Biochemist: The site on YlxP, an uncharacterized Bacillus subtilis protein, mixes exposed hydrophobic side chains with acidic and basic ones. How can a nanobody cover the greasy parts without burying charges that have no partner?

The target sequence is MIGFAECECIIYDAGSLKEKRAVLKRILTRVQNKFNVSISEIGYQDTWQRTSFGIAAVSSSRVQTEKELQRVLAFIDSFPEIERTITRTEWF

The starting nanobody is QLQLVESGGGLVQAGGSLRLSCTASGSADTMGWFRQGPGKEREFVAVINIKKGRIYYVDSVKGRFTISRDNAKNTLYLQMNSLKSEDTAVYYCAARTYSEIPQFYWGKGTRVTVSS

Folding the sequences together gives this model.
């Protein structure tokens, strides 16, 4: 079972692409280190205060895969620099 | 289940003002406004994060629109000034809580038409 989540986020205090990318690198690295998921920026690459993450999780169980995606999204929500706005989920 | 009811849409001339309201059936951690213009995808307009004390506006409305909230009434406002024909859209209220399944709750929308 493959679960995919796309989540759009705002980076509140980024005053340059450099500041945005530093925030994103920290988030991506911590997610990759903590969870067994694939994560990447998939949108808004040229915008200072916007981003979109794509997150993919795989397991033998839809329930476990959904729980893992929810844990990743909750972890992303813990970062004070960002606000998650639109989240979409697909299943394969 | 959080329910959101928008009101305050209508027809207004360019340069005019409108105030949109959104009443929530309960508490939310983040509330915001989105809009969908004719033949366009829904786009983000503004957000207020109540717990973090943060506000953000998309560049196209910055300086013209103001988001605010009445905590006692669980009501979100969008004051829209210096309206342009490009602001014509259905405006949607949205809300989220941090402690639950990550999902947005959406209102049914209120139509704003800006005539030239």
């Amino acid at each position: 079972m493959i679960g995919f989540a796309e989540c759009e986020c705002i980076i509140y205090d980024a005053g340059s692409l450099k500041e945005k990318r530093a925030v994103l690198k920290r988030i991506l690295t911590r997610v990759q280190n903590k969870f067994n998921v694939s994560i990447s920026e998939i949108g808004y690459q040229d915008t200072w205060q916007r981003t979109s993450f794509g997150i993919a999780a795989v397991s033998s169980s839809r329930v476990q895969t959904e729980k893992e995606l929810q844990r990743v999204l909750a972890f992303i929500d813990s970062f004070p620099e960002i606000e998650r706005t639109i989240t979409r989920t697909e299943w394969f | 289940q959080l329910q959101l009811v928008e009101s305050g849409g209508g027809l207004v001339q360019a340069g005019g003002s409108l105030r949109l309201s959104c009443t929530a059936s309960g508490s939310a951690d983040t509330m915001g406004w989105f809009r969908q213009g004719p033949g366009k995808e829904r786009e983000f307009v503004a957000v207020i994060n109540i717990k973090k004390g943060r506000i953000y506006y998309v560049d196209s409305v910055k300086g013209r629109f103001t988001i605010s909230r009445d905590n006692a009434k669980n009501t979100l406002y969008l004051q829209m000034n210096s309206l342009k024909s490009e602001d014509t859209a259905v405006y949607y209220c949205a809300a989220r809580t941090y402690s639950e399944i990550p999902q947005f709750y959406w209102g049914k929308g209120t139509r704003v038409t800006v005539s030239s």

Structural biologist: Every structure and binding outcome here is a computed prediction, not a measurement. Numbering runs sequentially along each chain, without an antibody scheme, and each mutant is made from the running best and compared with it.

Biochemist: What does P102Q do in the binder?

Structural biologist: P102 rests against L73 on a target helix. The substitution is predicted to be harmless but no help, so proline stays. Glutamine only grazes target Q70 and R84. Hydrogen bonds appear elsewhere while binder R96 loses its salt bridge to target D77, so the changes may cancel.

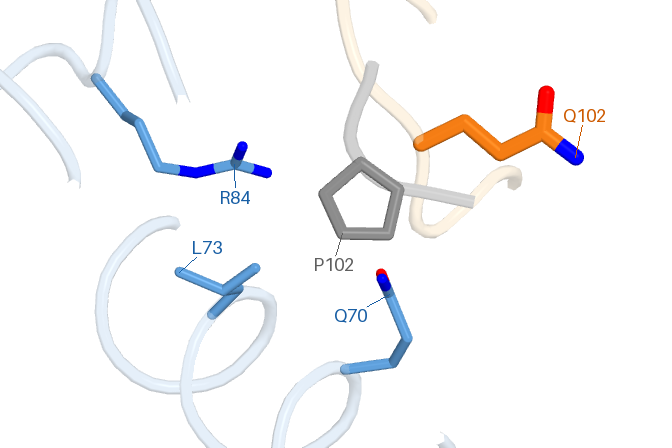
P102Q near target Q70, L73 and R84, with the old side chain gray, the new one orange and target residues blue. Dashes in these pictures mark polar contacts in a single prediction; the discussion ignores those that don't recur across predictions.

Biochemist: And R96A?

Structural biologist: R96 forms salt bridges with target D77 and E83. It also lies against target R84, despite their like charges, and hydrogen-bonds to its backbone. Alanine is predicted to be harmful and is dropped. No reliable pose emerges, plausibly because a methyl group cannot replace that polar network.

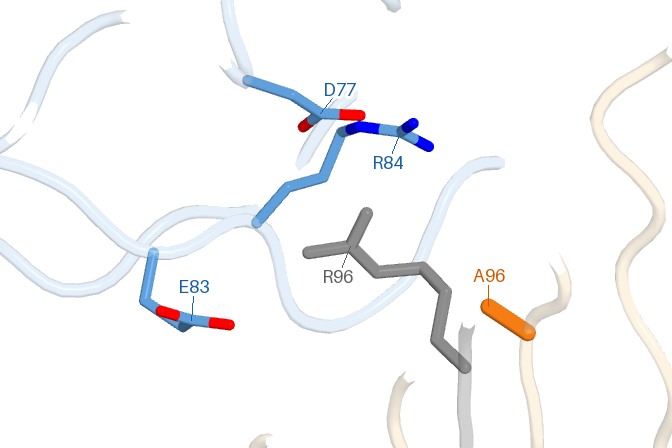
R96A with target D77, E83 and R84.

Biochemist: What about T30R/Y56T/Y98N?

Structural biologist: T30 hydrogen-bonds to target E83, Y56 covers target I10, Y12 and Q49, and Y98 leans on target D77. The modelled interface deteriorates, so the starting design stands. The mutant cannot be placed with confidence. Losing two aromatic surfaces may matter, but the substitutions cannot be judged separately.

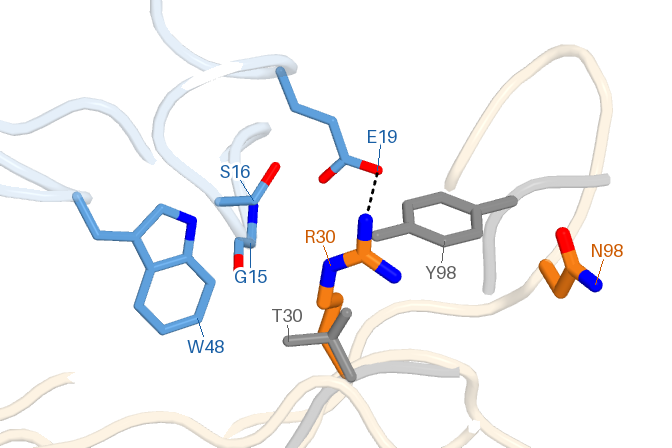
T30R and Y98N, with the old binder laid onto the new pose, and target G15, S16, E19 and W48.

Biochemist: How does V47W/K52Y/R96Y fare?

Structural biologist: V47 brushes target I10, Y12 and E83, K52 hydrogen-bonds to the backbone of target F79 and I82, and R96 bridges the two acids. The combination is predicted to destabilize the complex and is discarded. Its pose is uncertain. Removing R96 could be enough, as the alanine mutant suggests, though the added bulk may contribute.

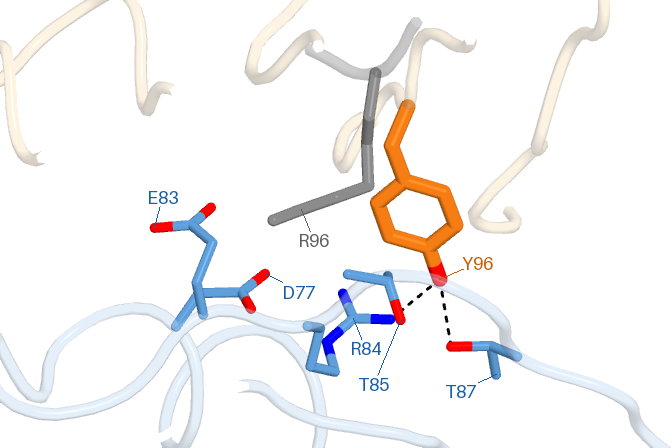
R96Y with target D77, E83, R84, T85 and T87.

Biochemist: What happens with K52R alone?

Structural biologist: The lysine donates those hydrogen bonds to the target backbone at F79 and I82. Arginine is predicted to be helpful, and this mutant becomes the running best. R52 settles against target P80, while binder P102 gains contact with target A74. The flat guanidinium group may offer the proline ring a better surface while preserving the charge.

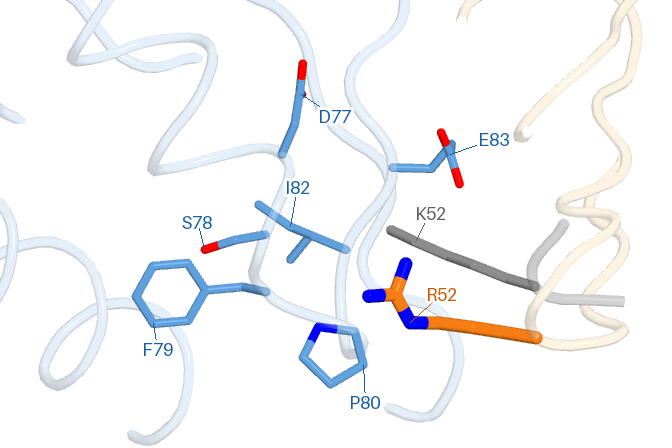
K52R with target D77, S78, F79, P80, I82 and E83.

Biochemist: From there, what about T30R/R52D/R54I?

Structural biologist: T30 bonds to target E83, R52 meets target P80, and R54 lies on target Y12 while pairing with target D13. The modelled interface deteriorates sharply, and the running best is unchanged. There is no trustworthy pose to inspect. Replacing two arginines with an acid and a hydrophobe probably suits this acidic surface poorly, though T30R may share the blame.

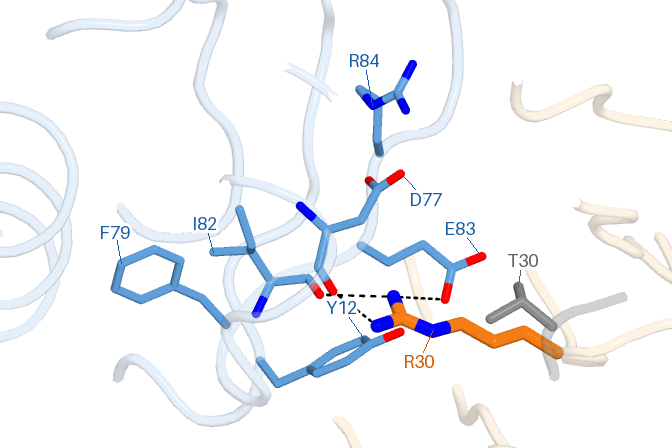
T30R with target Y12, D77, F79, I82, E83 and R84.

Biochemist: And I55V?

Structural biologist: I55 makes only glancing contact with target Y12. The prediction is that valine is probably harmful, so isoleucine stays. V55 has no consistent target contact. Binder V47 shifts its packing from target E83 to Y12, and binder R96 stops packing against target R84. Any cost looks indirect, since the residue's own contacts do not explain it.

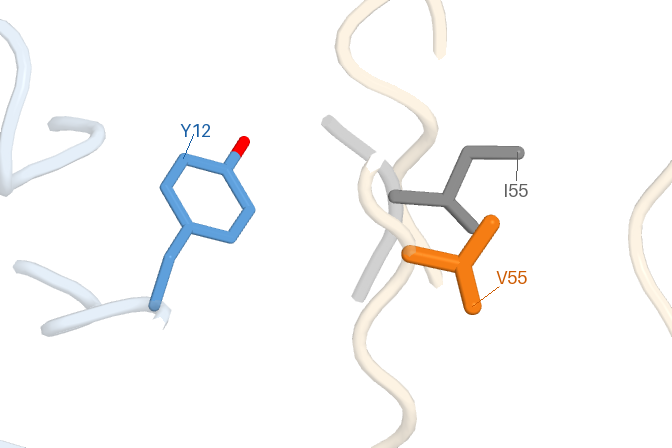
I55V with target Y12.

Biochemist: What does Y98L change?

Structural biologist: In the running best, Y98 sits against target D77 and hydrogen-bonds to target E83. Leucine is predicted to be harmless, with no gain, and is not adopted. It keeps the D77 contact without the hydrogen bond, suggesting that the hydroxyl and aromatic ring are dispensable here.

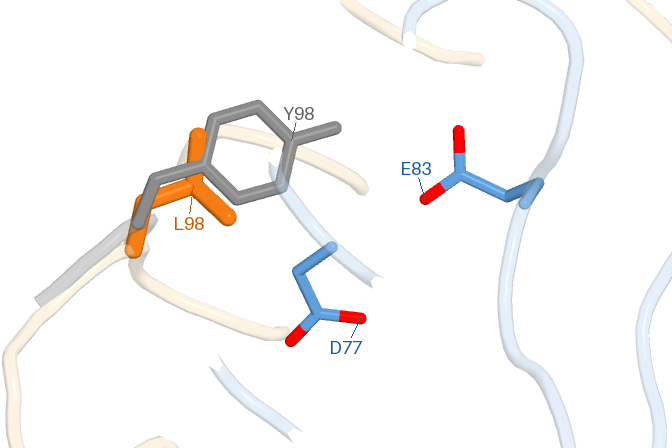
Y98L with target D77 and E83.

Biochemist: How about F104R?

Structural biologist: F104 lies on T85 in a target strand. In the model, arginine probably destabilizes the complex, and it is not kept. It forms salt bridges with target D77 and E83, but the pose shifts, separating binder T30 from target E83 and binder F34 from target T85. Reaching acids that already have a partner may cost more than it returns.

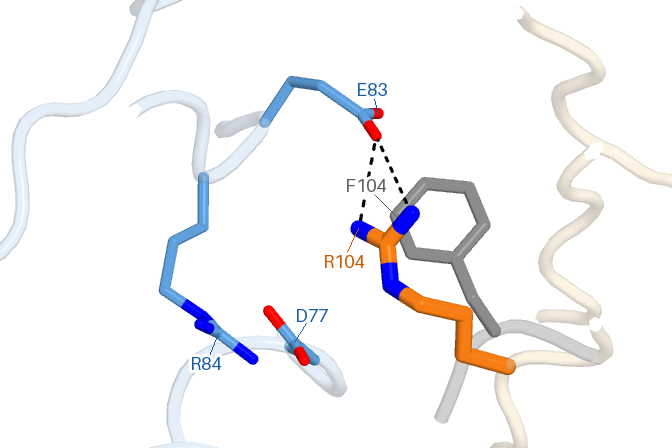
F104R, with the old binder laid onto the new pose, and target D77, E83 and R84.

Biochemist: What comes of T30R/R96D/P102T?

Structural biologist: T30 contacts target E83, R96 engages target D77, E83 and R84, and P102 now rests on target Q70, L73 and A74. This set is predicted to be harmful and is left behind. In a shifted pose, R30 takes over both acids, D96 pairs with target R84, and T102 meets target T89. Binder R52 leaves target P80, and binder E41 loses a salt bridge to target R88. The new charge pairs apparently fail to compensate for the rearrangement.

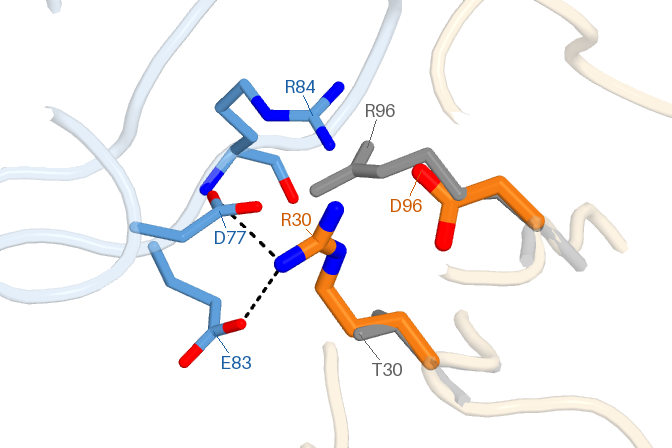
T30R and R96D, with the old binder laid onto the new pose, and target D77, E83 and R84.

Biochemist: And V47H/N49F/R54K?

Structural biologist: V47 touches target E83, N49 hydrogen-bonds to it, and R54 holds target Y12 and D13. The mutant is predicted to destabilize the complex severely, so none of it carries forward. Its placement is unreliable. Phenylalanine could deprive the carboxylate of a donor, and lysine lacks arginine's flat face, but no single cause is isolated.

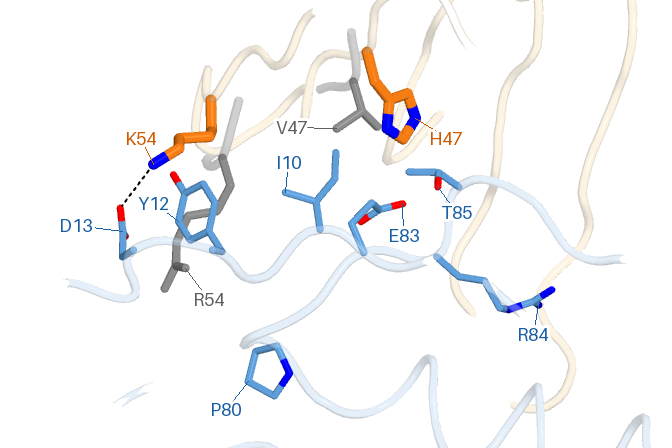
V47H and R54K with target I10, Y12, D13, P80, E83, R84 and T85.

Biochemist: What about T30V/I101L/F104D?

Structural biologist: T30 hydrogen-bonds to target E83, I101 has no stable partner, and F104 covers target T85. The modelled interface improves, and all three substitutions enter the running best. V30 still nestles against E83, L101 reaches target Q70, and D104 forms a salt bridge with target R84, although binder R96 loses its bridge to target D77. The added helix contact and charge pair may outweigh the lost bonds, but the credit belongs to the group.

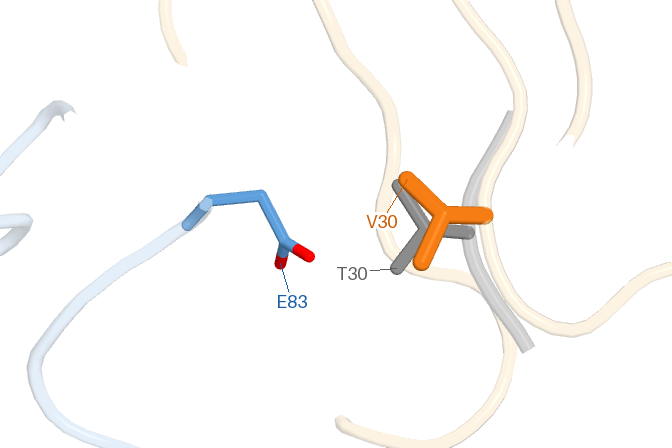
T30V with target E83.

Biochemist: What does S99E do on that background?

Structural biologist: S99 just skims target A74. The modelled interface is about as good as before, so serine remains. Glutamate finds no lasting target contact and may simply stay solvated, while polar contacts gained and lost elsewhere appear to balance.

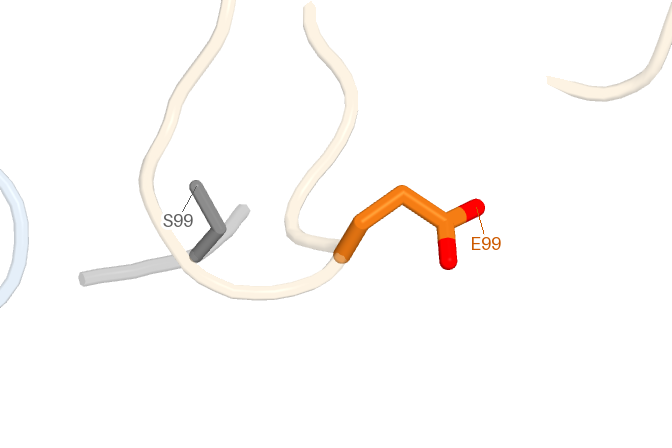
S99E, with the old binder laid onto the new pose and no target residue close enough to draw.

Biochemist: And E100V?

Structural biologist: E100 lies at the fringe of target Q70, R71 and A74. Valine is predicted to be neutral, leaving the running best as it is. It only brushes Q70 and A74, so neither side chain seems engaged enough for its chemistry to matter much.

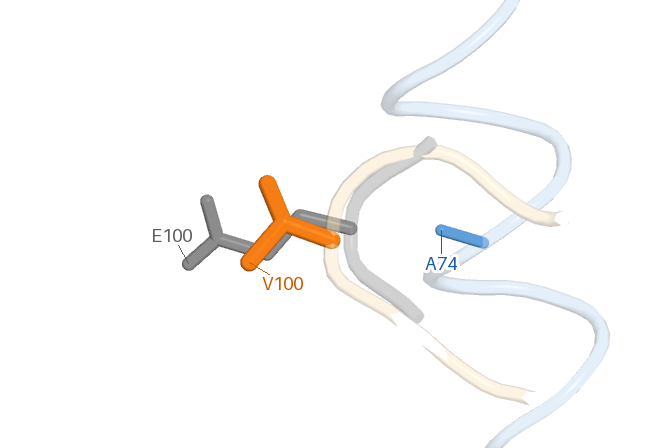
E100V with target A74.

Biochemist: How does V30R fare?

Structural biologist: V30 sits against target E83. Arginine is predicted to be slightly harmful, so valine is retained. R30 forms a salt bridge with E83 and hydrogen-bonds to the backbone of target D77, but binder R96 loses its own E83 bridge and its packing against target R84. The two binder arginines may be competing for one acid.

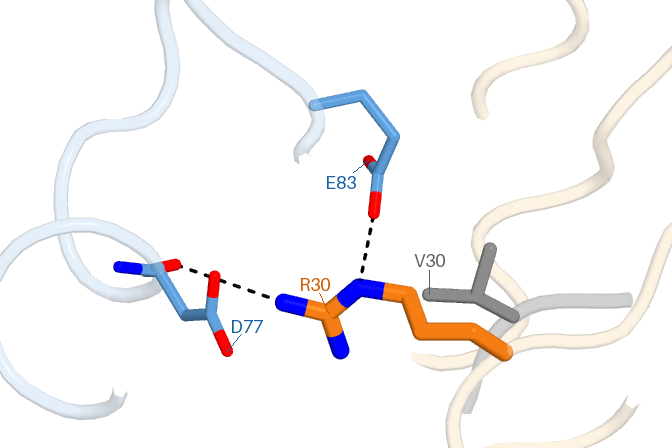
V30R with target D77 and E83.

Biochemist: What about P102L?

Structural biologist: At this stage P102 rests on target A74. Leucine is predicted to stabilize the complex and joins the running best. It spans E66 and Q70 on the target helix and T89 on a target strand, and binder R96 regains its bridge to target D77. A larger nonpolar side chain may fill the space between helix and strand. Polar glutamine brought no predicted gain here, though on a different background.

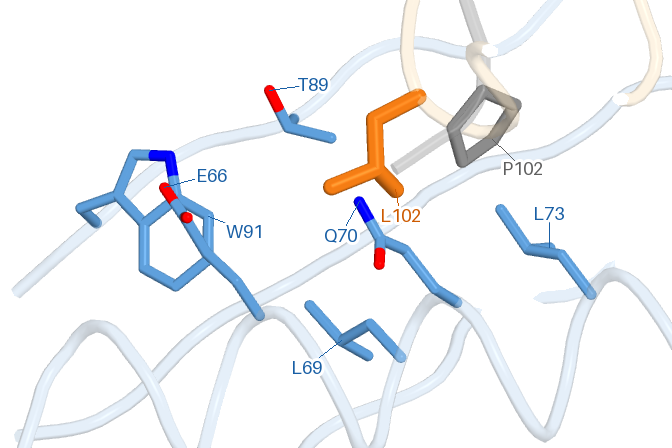
P102L, with the old binder laid onto the new pose, and target E66, L69, Q70, L73, T89 and W91.

Biochemist: Which design comes out best overall?

Structural biologist: The one carrying T30V/K52R/I101L/P102L/F104D. It is predicted to be far better than the start, with moderate confidence in its modelled interface.

Its sequence is QLQLVESGGGLVQAGGSLRLSCTASGSADVMGWFRQGPGKEREFVAVINIKRGRIYYVDSVKGRFTISRDNAKNTLYLQMNSLKSEDTAVYYCAARTYSELLQDYWGKGTRVTVSS

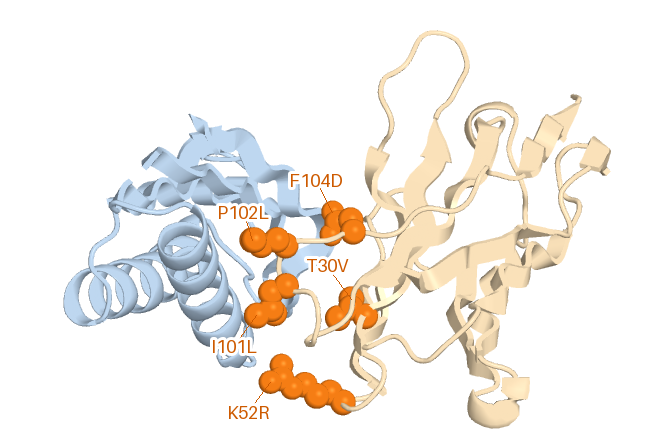
The whole final complex, with the target pale blue, the binder pale orange and side chains that differ from the start as orange spheres.

Biochemist: So what does this target want from a binder?

Structural biologist: The predictions favor a polar center, with binder R96 pairing with target D77 and E83 and bonding to the target R84 backbone. Binder N49 donates a hydrogen bond to E83, and compact binder V30 and V47 sit against it. Nearby, binder R54 engages target Y12 and D13, while the binder aromatics F34, F44, Y56 and W106 cover target I10, Y12, T85 and I86. Of these, only R96 has support from a single substitution that plainly hurts the prediction.

They also favor leucine at binder 102, between helix and strand, and arginine over lysine at binder 52, although its contact with target P80 does not persist in the final model. Binder L101 and D104 are supported only as a group with V30. L101 ends up along target Q70, L73 and A74, and D104 against target I86 and T87, bonding to the T87 backbone in place of its earlier salt bridge. Binder positions 98, 99 and 100 each tolerate the single substitution tried.

The predictions disfavor removing R96, shortening binder I55 (with some doubt), and replacing several partners of target Y12, D13 and E83 at once. Extra arginines near the acids look slightly harmful at binder 30 and probably harmful at 104, despite their new salt bridges. What they favor is keeping the central charge network and extending nonpolar packing along the target helix.